# Side-chain replacements in a minibinder against YdfG

This site on the NADP-dependent 3-hydroxy acid dehydrogenase YdfG mixes hydrophobic helical surface with lysines and arginines. A binder must cover the nonpolar groups while leaving the charges paired or solvated. All structures and effects described here are predicted; none is measured.

Target sequence: MKTAFISGATSGIGLAFAKQLSAQGYSLILHGRNEAVLATLKEDLPNVVLTLQADLSHPEELRGLIQQLCDYPANIDVAINNAGFGLYGEHLSLNDADIEAMLHLNVTAMTNLTQYFAGRMVRQESGHILNVASTAAYQPQPFLAAYAASKAYVASFSEALAMELKPKNVQVTCLSPGRTDTRFFNFEGSEDKASEAGVFSKKFRASPDGVAALALKALFAGKVREIPFLGNKIYVFLNRILPRNKVLNMYYQAMRNA

Starting 87-residue minibinder: SKNKEKFDKYLDILFDMMKEYGVLDDDADPEEAKEELMEIGNKYLEENDDPVDAFVEFMGYFFAAYGVDPKKVKEETKEAMKKRGLI

Computed backbone of the complex, before any changes:
Amino acid sequence: MKTAFISGATSGIGLAFAKQLSAQGYSLILHGRNEAVLATLKEDLPNVVLTLQADLSHPEELRGLIQQLCDYPANIDVAINNAGFGLYGEHLSLNDADIEAMLHLNVTAMTNLTQYFAGRMVRQESGHILNVASTAAYQPQPFLAAYAASKAYVASFSEALAMELKPKNVQVTCLSPGRTDTRFFNFEGSEDKASEAGVFSKKFRASPDGVAALALKALFAGKVREIPFLGNKIYVFLNRILPRNKVLNMYYQAMRNA
Amino acid sequence: SKNKEKFDKYLDILFDMMKEYGVLDDDADPEEAKEELMEIGNKYLEENDDPVDAFVEFMGYFFAAYGVDPKKVKEETKEAMKKRGLI
Repeated sequence: MKTAFISGATSGIGLAFAKQLSAQGYSLILHGRNEAVLATLKEDLPNVVLTLQADLSHPEELRGLIQQLCDYPANIDVAINNAGFGLYGEHLSLNDADIEAMLHLNVTAMTNLTQYFAGRMVRQESGHILNVASTAAYQPQPFLAAYAASKAYVASFSEALAMELKPKNVQVTCLSPGRTDTRFFNFEGSEDKASEAGVFSKKFRASPDGVAALALKALFAGKVREIPFLGNKIYVFLNRILPRNKVLNMYYQAMRNA
Repeated sequence: SKNKEKFDKYLDILFDMMKEYGVLDDDADPEEAKEELMEIGNKYLEENDDPVDAFVEFMGYFFAAYGVDPKKVKEETKEAMKKRGLI
């Protein structure tokens, strides 16, 4: 029986991953901050073999979680680094501790977990690692400066590591979902200004279940990059080919009028 | 119609460029994706007599979800297409 680790498994895309991998017969190692939800998942899903409660924005809790993973006696075949959050607003108005926590979770914890799983999977001579970035990874974004930069780190790191690990039979996939969950951003009034995003994607809305299904298909196909849904692929492509200064100004004007 | 045929050709060019950029798989099926996009595109074809204008406003649709003014995207997309000889 194969085993999958999922960080941030208690809500959103992480929960969708947990449910879908459970339905595929995986044993699950679930990480989250909410111990009550983890306990519920252990009761509701047939194959939860371990729950790991930790706040990965704290270095000691990250180290403790990695130690628990070291103590797990079986192979880990799939690792999904999904835990993360965003900060929206004028950078000088953001709380320093929140910025530090976000960077530790989105960058440092993801990097350290990937290092651990990659090392383990190279010794197993097999494995799949999925790192969750964002469509924000592909261009600078005023009012999302640190968040977008953290996700650009995830995308660049994951794609480079995918090339290094492919000869060692370890596949790394970078998943870049669009806007799917307003609770992802940790600030008052953080709702996506795009009620038109709801309109744009009502038919093709990036539901957590749909994102997870496309992500797992890409992961097991060994793809280096997956941007779920065609609209998000077009969005990312257009950001790449349009003049950088014009894109920056467009985002500044859009977010400033929020 | 001729405007729908031109719009369909612009979608083909878009998909070829997206594959070249690496955001769309080489084996992606364009027929299903184009049907979905044409459903959205018909709105812009009905609002615009010029299929180029309809297509560049259509491109702005994808930025509106992220709070960007579609009119601004239309201007930049049209200029980029002209510089590349696509129109």

Each step makes several replacements together in the best design so far, so their individual effects can only be inferred.

## 1. Val23 to Glu, Ala65 to Pro

The predicted effect on binding is favorable. In a binder loop, Glu23 keeps valine's contact with target Phe237 and adds salt bridges to Arg225 and Arg240, although binder Gly22 loses its hydrogen bond to Arg225. In helix 3, where alanine made little contact, Pro65 meets target Arg179 and Thr182 and hydrogen-bonds to Arg179 through its backbone. Pairing these arginines plausibly helps. Both replacements are kept.

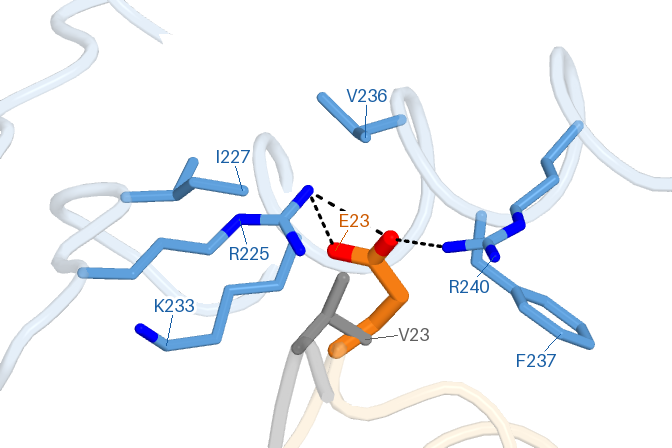
Val23 (gray) to Glu (orange), with target residues including Arg225, Phe237 and Arg240 in blue. These views use one predicted model apiece and draw its polar contacts as dashes; the text goes by what most predictions agree on, which may be fewer bonds.

## 2. Met17 to Trp, Ala64 to Leu, Pro65 to Phe, Gly67 to Phe

This set is a large predicted loss for binding. Trp17 and Phe67 gain contacts, but Leu64 gives up target Thr182 and Phe187, and Phe65 loses all of proline's interactions. The pose shifts, suggesting too much bulk around the end of helix 3.

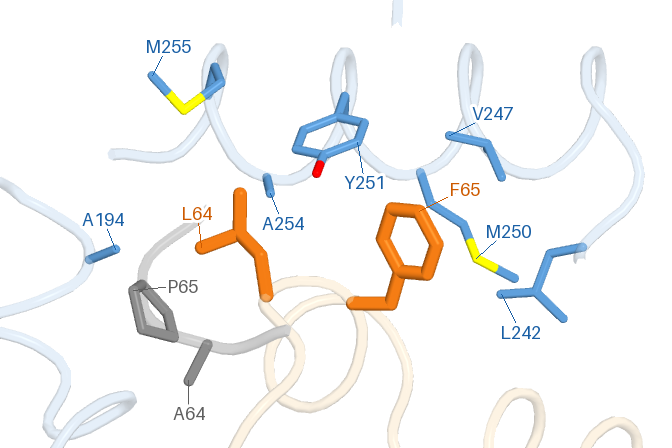
Pro65 to Phe and Ala64 to Leu, with target Tyr251 and Ala254, the old binder overlaid on the new pose.

## 3. Glu36 to Tyr, Ile40 to Phe, Gly67 to Ser, Asp69 to Ile

In modelled binding, this variant is severely impaired. On helix 2, Tyr36 reaches target Lys203, while Phe40 trades target Ala197 and Val199 for Phe200. Loop residue 69 loses target Phe187. The larger rings may cause the accompanying shift in pose.

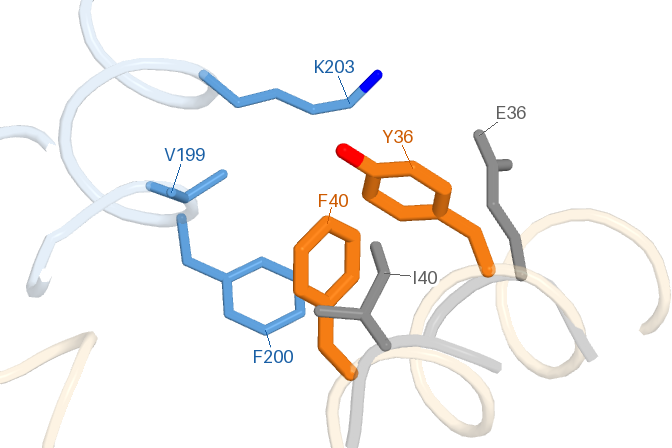
Ile40 to Phe and Glu36 to Tyr, with target Val199, Phe200 and Lys203, the old binder overlaid on the new pose.

## 4. Met17 to Phe, Ile40 to Val, Phe62 to Ile, Pro65 to Val

These replacements greatly weaken predicted binding. The binder cannot be placed reliably, so its new contacts are unknown. Phe62 had rested against target Phe200, Gly231 and Ile234, which a shorter, branched isoleucine might cover poorly.

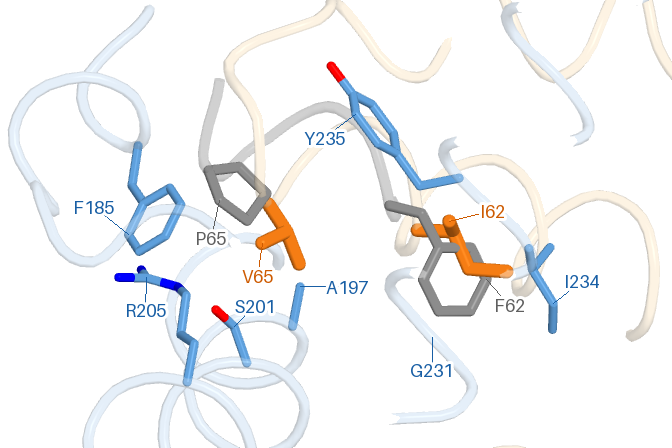
Pro65 to Val and Phe62 to Ile, with target Gly231, Ile234 and Tyr235.

## 5. Tyr10 to Phe, Glu47 to Lys, Asp53 to Glu, Lys72 to Ala

Against YdfG, this combination is computed to be favorable. The contacts do not explain why: positions 10 and 53 have no stable partners, Lys47 forfeits a salt bridge to target Lys193, and Ala72 in helix 4 retains target Met250. All four replacements are carried forward.

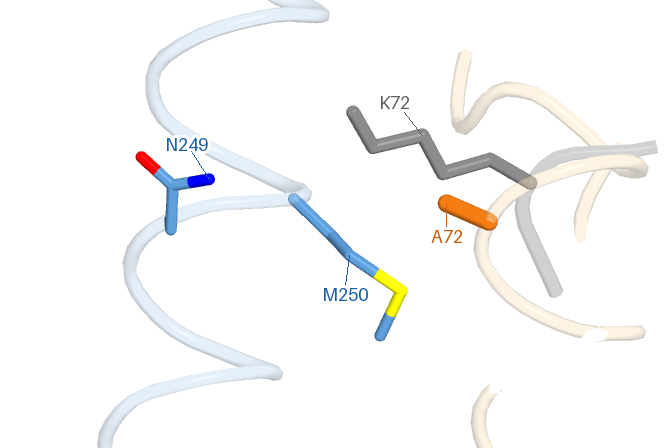
Lys72 to Ala, with target Asn249 and Met250.

## 6. Met18 to Phe, Glu76 to Tyr

The expected change in binding is a decrease. Phe18 in helix 1 adds target Leu230 to methionine's contacts, but Tyr76 in helix 4 cannot maintain the salt bridge to target Lys246. The binder shifts, and its Leu14 leaves target Ile234 and Phe237. These losses may outweigh the added packing.

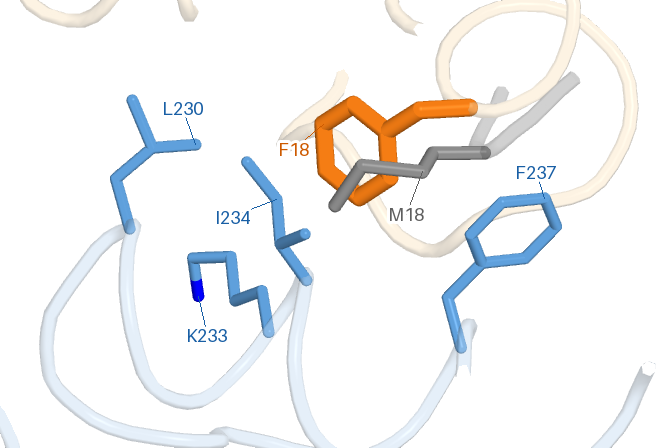
Met18 to Phe, with target Leu230, Lys233, Ile234 and Phe237.

## 7. Leu14 to Ile, Glu76 to His

The predicted effect on binding is strongly detrimental. Ile14 in helix 1 keeps target Phe237 but loses Ile234, and His76 touches target Lys246 without a salt bridge. Both losses echo step 6, suggesting that at least one matters.

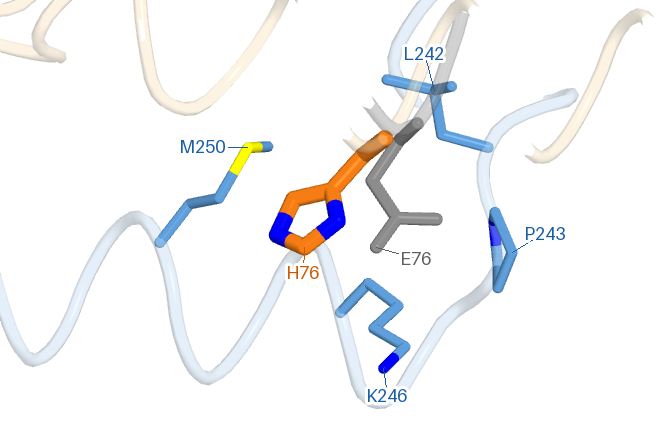
Glu76 to His, with target Leu242, Lys246 and Met250.

## 8. Phe15 to Met, Met17 to Trp

This helix 1 pair is a loss for modelled binding. Met15 lacks the phenyl ring's contact with target Leu230, while Trp17 reaches only target Phe237, as methionine did. The extra bulk apparently offers too little compensation.

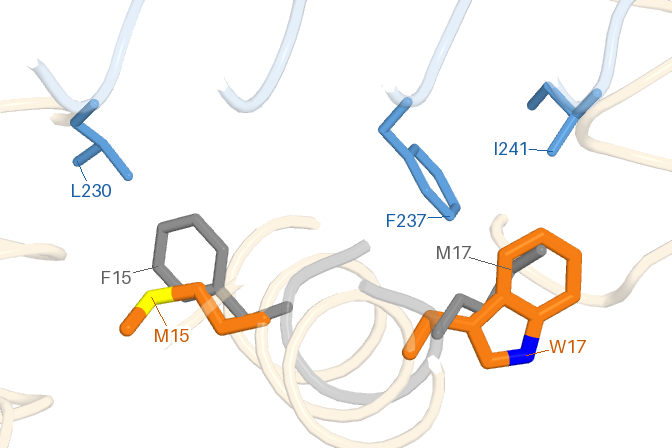
Met17 to Trp and Phe15 to Met, with target Leu230, Phe237 and Ile241.

## 9. Lys43 to Ile, Phe62 to Leu

In predicted binding, this variant is impaired. Ile43 in helix 2 only grazes the target. Leu62 in helix 3 holds target Gly231 and Ile234 but loses Phe204. Despite new contacts elsewhere, the ring's longer reach may be missed.

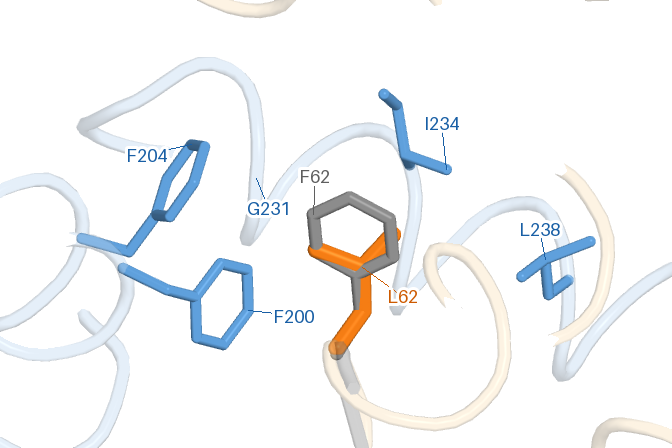
Phe62 to Leu, with target Phe204, Gly231 and Ile234.

## 10. Met18 to Leu, Glu36 to Tyr, Phe63 to Asn, Asp69 to Leu

These replacements sharply weaken computed binding, and no dependable arrangement of the complex emerges. Phe63 in helix 3 had covered target Tyr235, Leu238 and Asn239, a largely nonpolar patch that probably suits a small amide poorly.

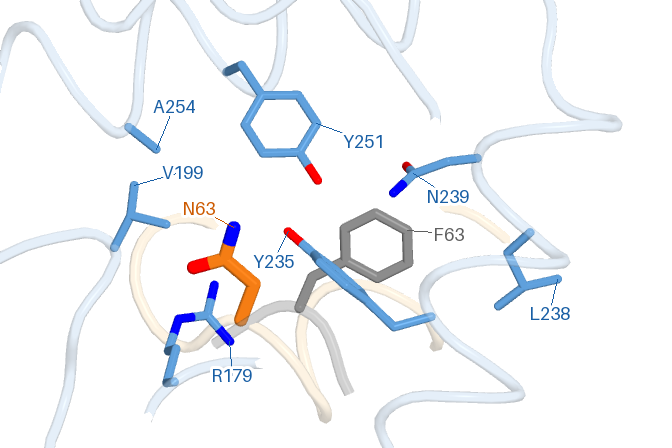
Phe63 to Asn, with target Tyr235, Leu238 and Asn239.

## 11. Asp25 to Glu, Lys43 to Arg, Phe62 to Met, Tyr66 to Phe

Against YdfG, this set is predicted to be highly unfavorable. Lacking a hydroxyl, Phe66 in helix 3 loses the hydrogen bonds to target Thr135 and Asn232. Met62 retains only target Ile234, and loop residue Glu25 touches target Lys223 without aspartate's salt bridge. Any of these losses could contribute.

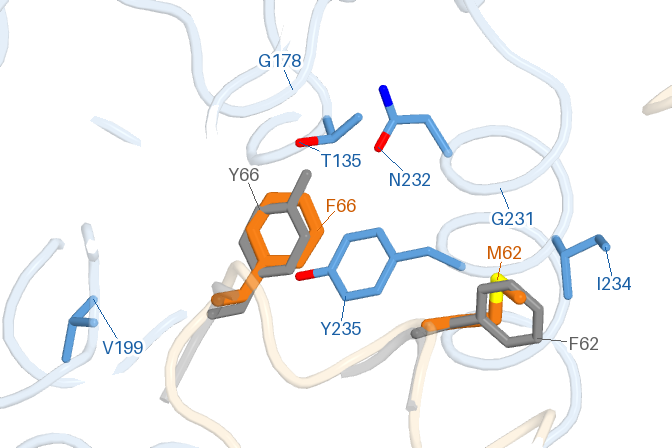
Tyr66 to Phe and Phe62 to Met, with target Thr135, Asn232 and Ile234.

## 12. Ala64 to Lys, Ala80 to Leu

The expected change in binding is an increase. In helix 4, Leu80 reaches target Ile241, whereas alanine had no stable partner. Lys64 in helix 3 makes no lasting contact. Wider hydrophobic coverage is a plausible cause, although the pose also moves. Both replacements are kept.

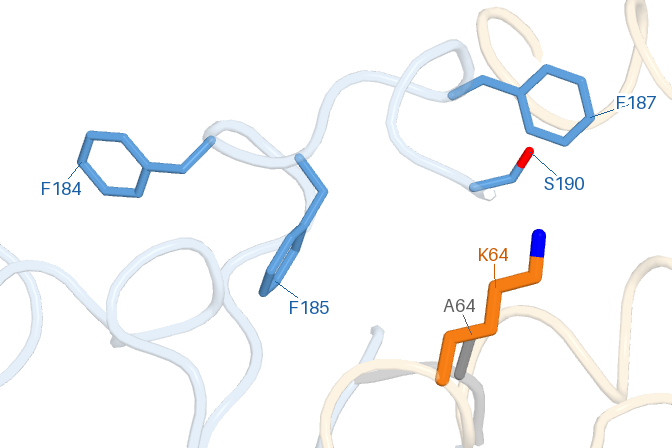
Ala64 to Lys, with target Phe184, Phe185 and Phe187.

## 13. Tyr21 to Phe, Glu23 to Phe, Tyr44 to Phe, Tyr66 to Asn

The modelled effect on binding is strongly detrimental. Phe23 gains nonpolar contacts but sacrifices the salt bridges to target Arg225 and Arg240. Asn66 still hydrogen-bonds to target Thr135 and Asn232, yet loses Gly178 and Arg179 in a shifted pose. Charge pairing, tyrosine's ring or both appear important.

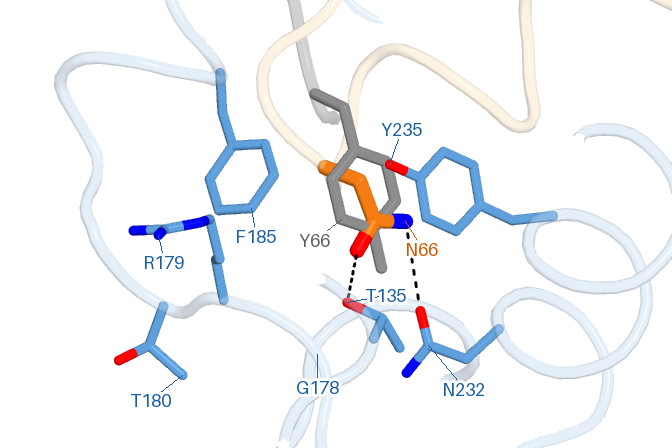
Tyr66 to Asn, with target Thr135, Gly178, Arg179 and Asn232.

## 14. Gly22 to Ser, Asp25 to Glu

This pair is a large loss for predicted binding. Ser22 meets target Lys233, but Glu25 disengages from target Lys223, and binder Glu23 loses its bridge to target Arg225 as the pose changes. The loop may need glycine's flexibility or aspartate's shorter length to position its charges.

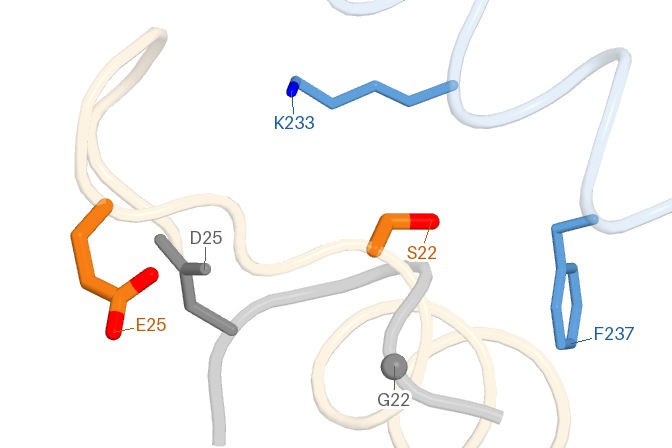
Asp25 to Glu and Gly22 to Ser, with target Lys233 and Phe237, the old binder overlaid on the new pose.

## 15. Asp8 to Asn, Pro30 to Leu, Tyr66 to Gln, Ala72 to Pro

In computed binding, this variant is severely impaired. Gln66 keeps the hydrogen bond to target Asn232 but loses those to Thr135 and the Arg179 backbone. Pro72 still touches target Met250, though proline may strain helix 4. Positions 8 and 30 make no stable contact.

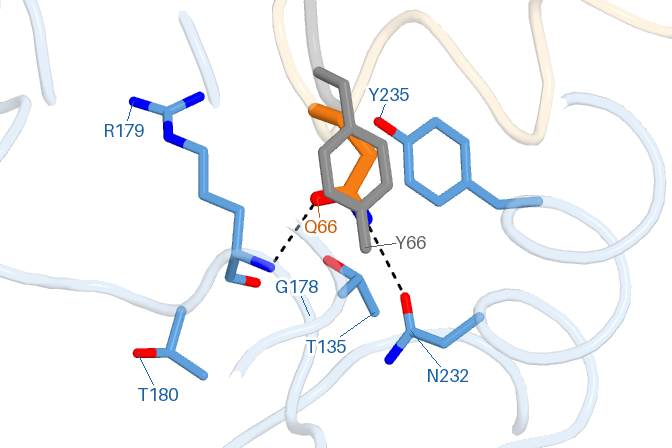
Tyr66 to Gln, with target Thr135, Arg179 and Asn232.

## What the predictions favor

The best design comes from step 12 and also carries the replacements of steps 1 and 5. It is predicted to bind far better than the start, with a confidently modelled interface.

Final sequence: SKNKEKFDKFLDILFDMMKEYGELDDDADPEEAKEELMEIGNKYLEKNDDPVEAFVEFMGYFFKPYGVDPKAVKEETKELMKKRGLI

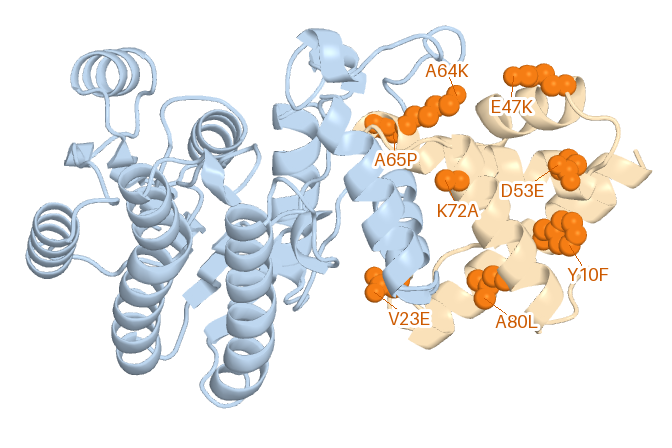
The final complex, with the target pale blue, the binder pale orange and side chains that differ from the start as orange spheres.

The predictions favor a hydrophobic center. Binder Leu14, Met17, Met18 and Tyr21 surround target Phe237, while aromatic Phe62 and Phe63 cover target Ile234, Tyr235 and Leu238. Binder Leu80 extends this surface to target Ile241. Binder Pro65 and Tyr66 lie against target Arg179, with tyrosine supplying both a ring and hydrogen bonds to target Thr135 and Asn232.

Around this center they favor acidic binder residues: Glu23 for target Arg225 and Arg240, Asp25 for target Lys223, and Glu76 for target Lys246. They disfavor variants that remove these charges, alter Gly22 and Asp25, replace the aromatics at 62, 63 or 66, or crowd the end of helix 3, although none of these replacements is tested alone.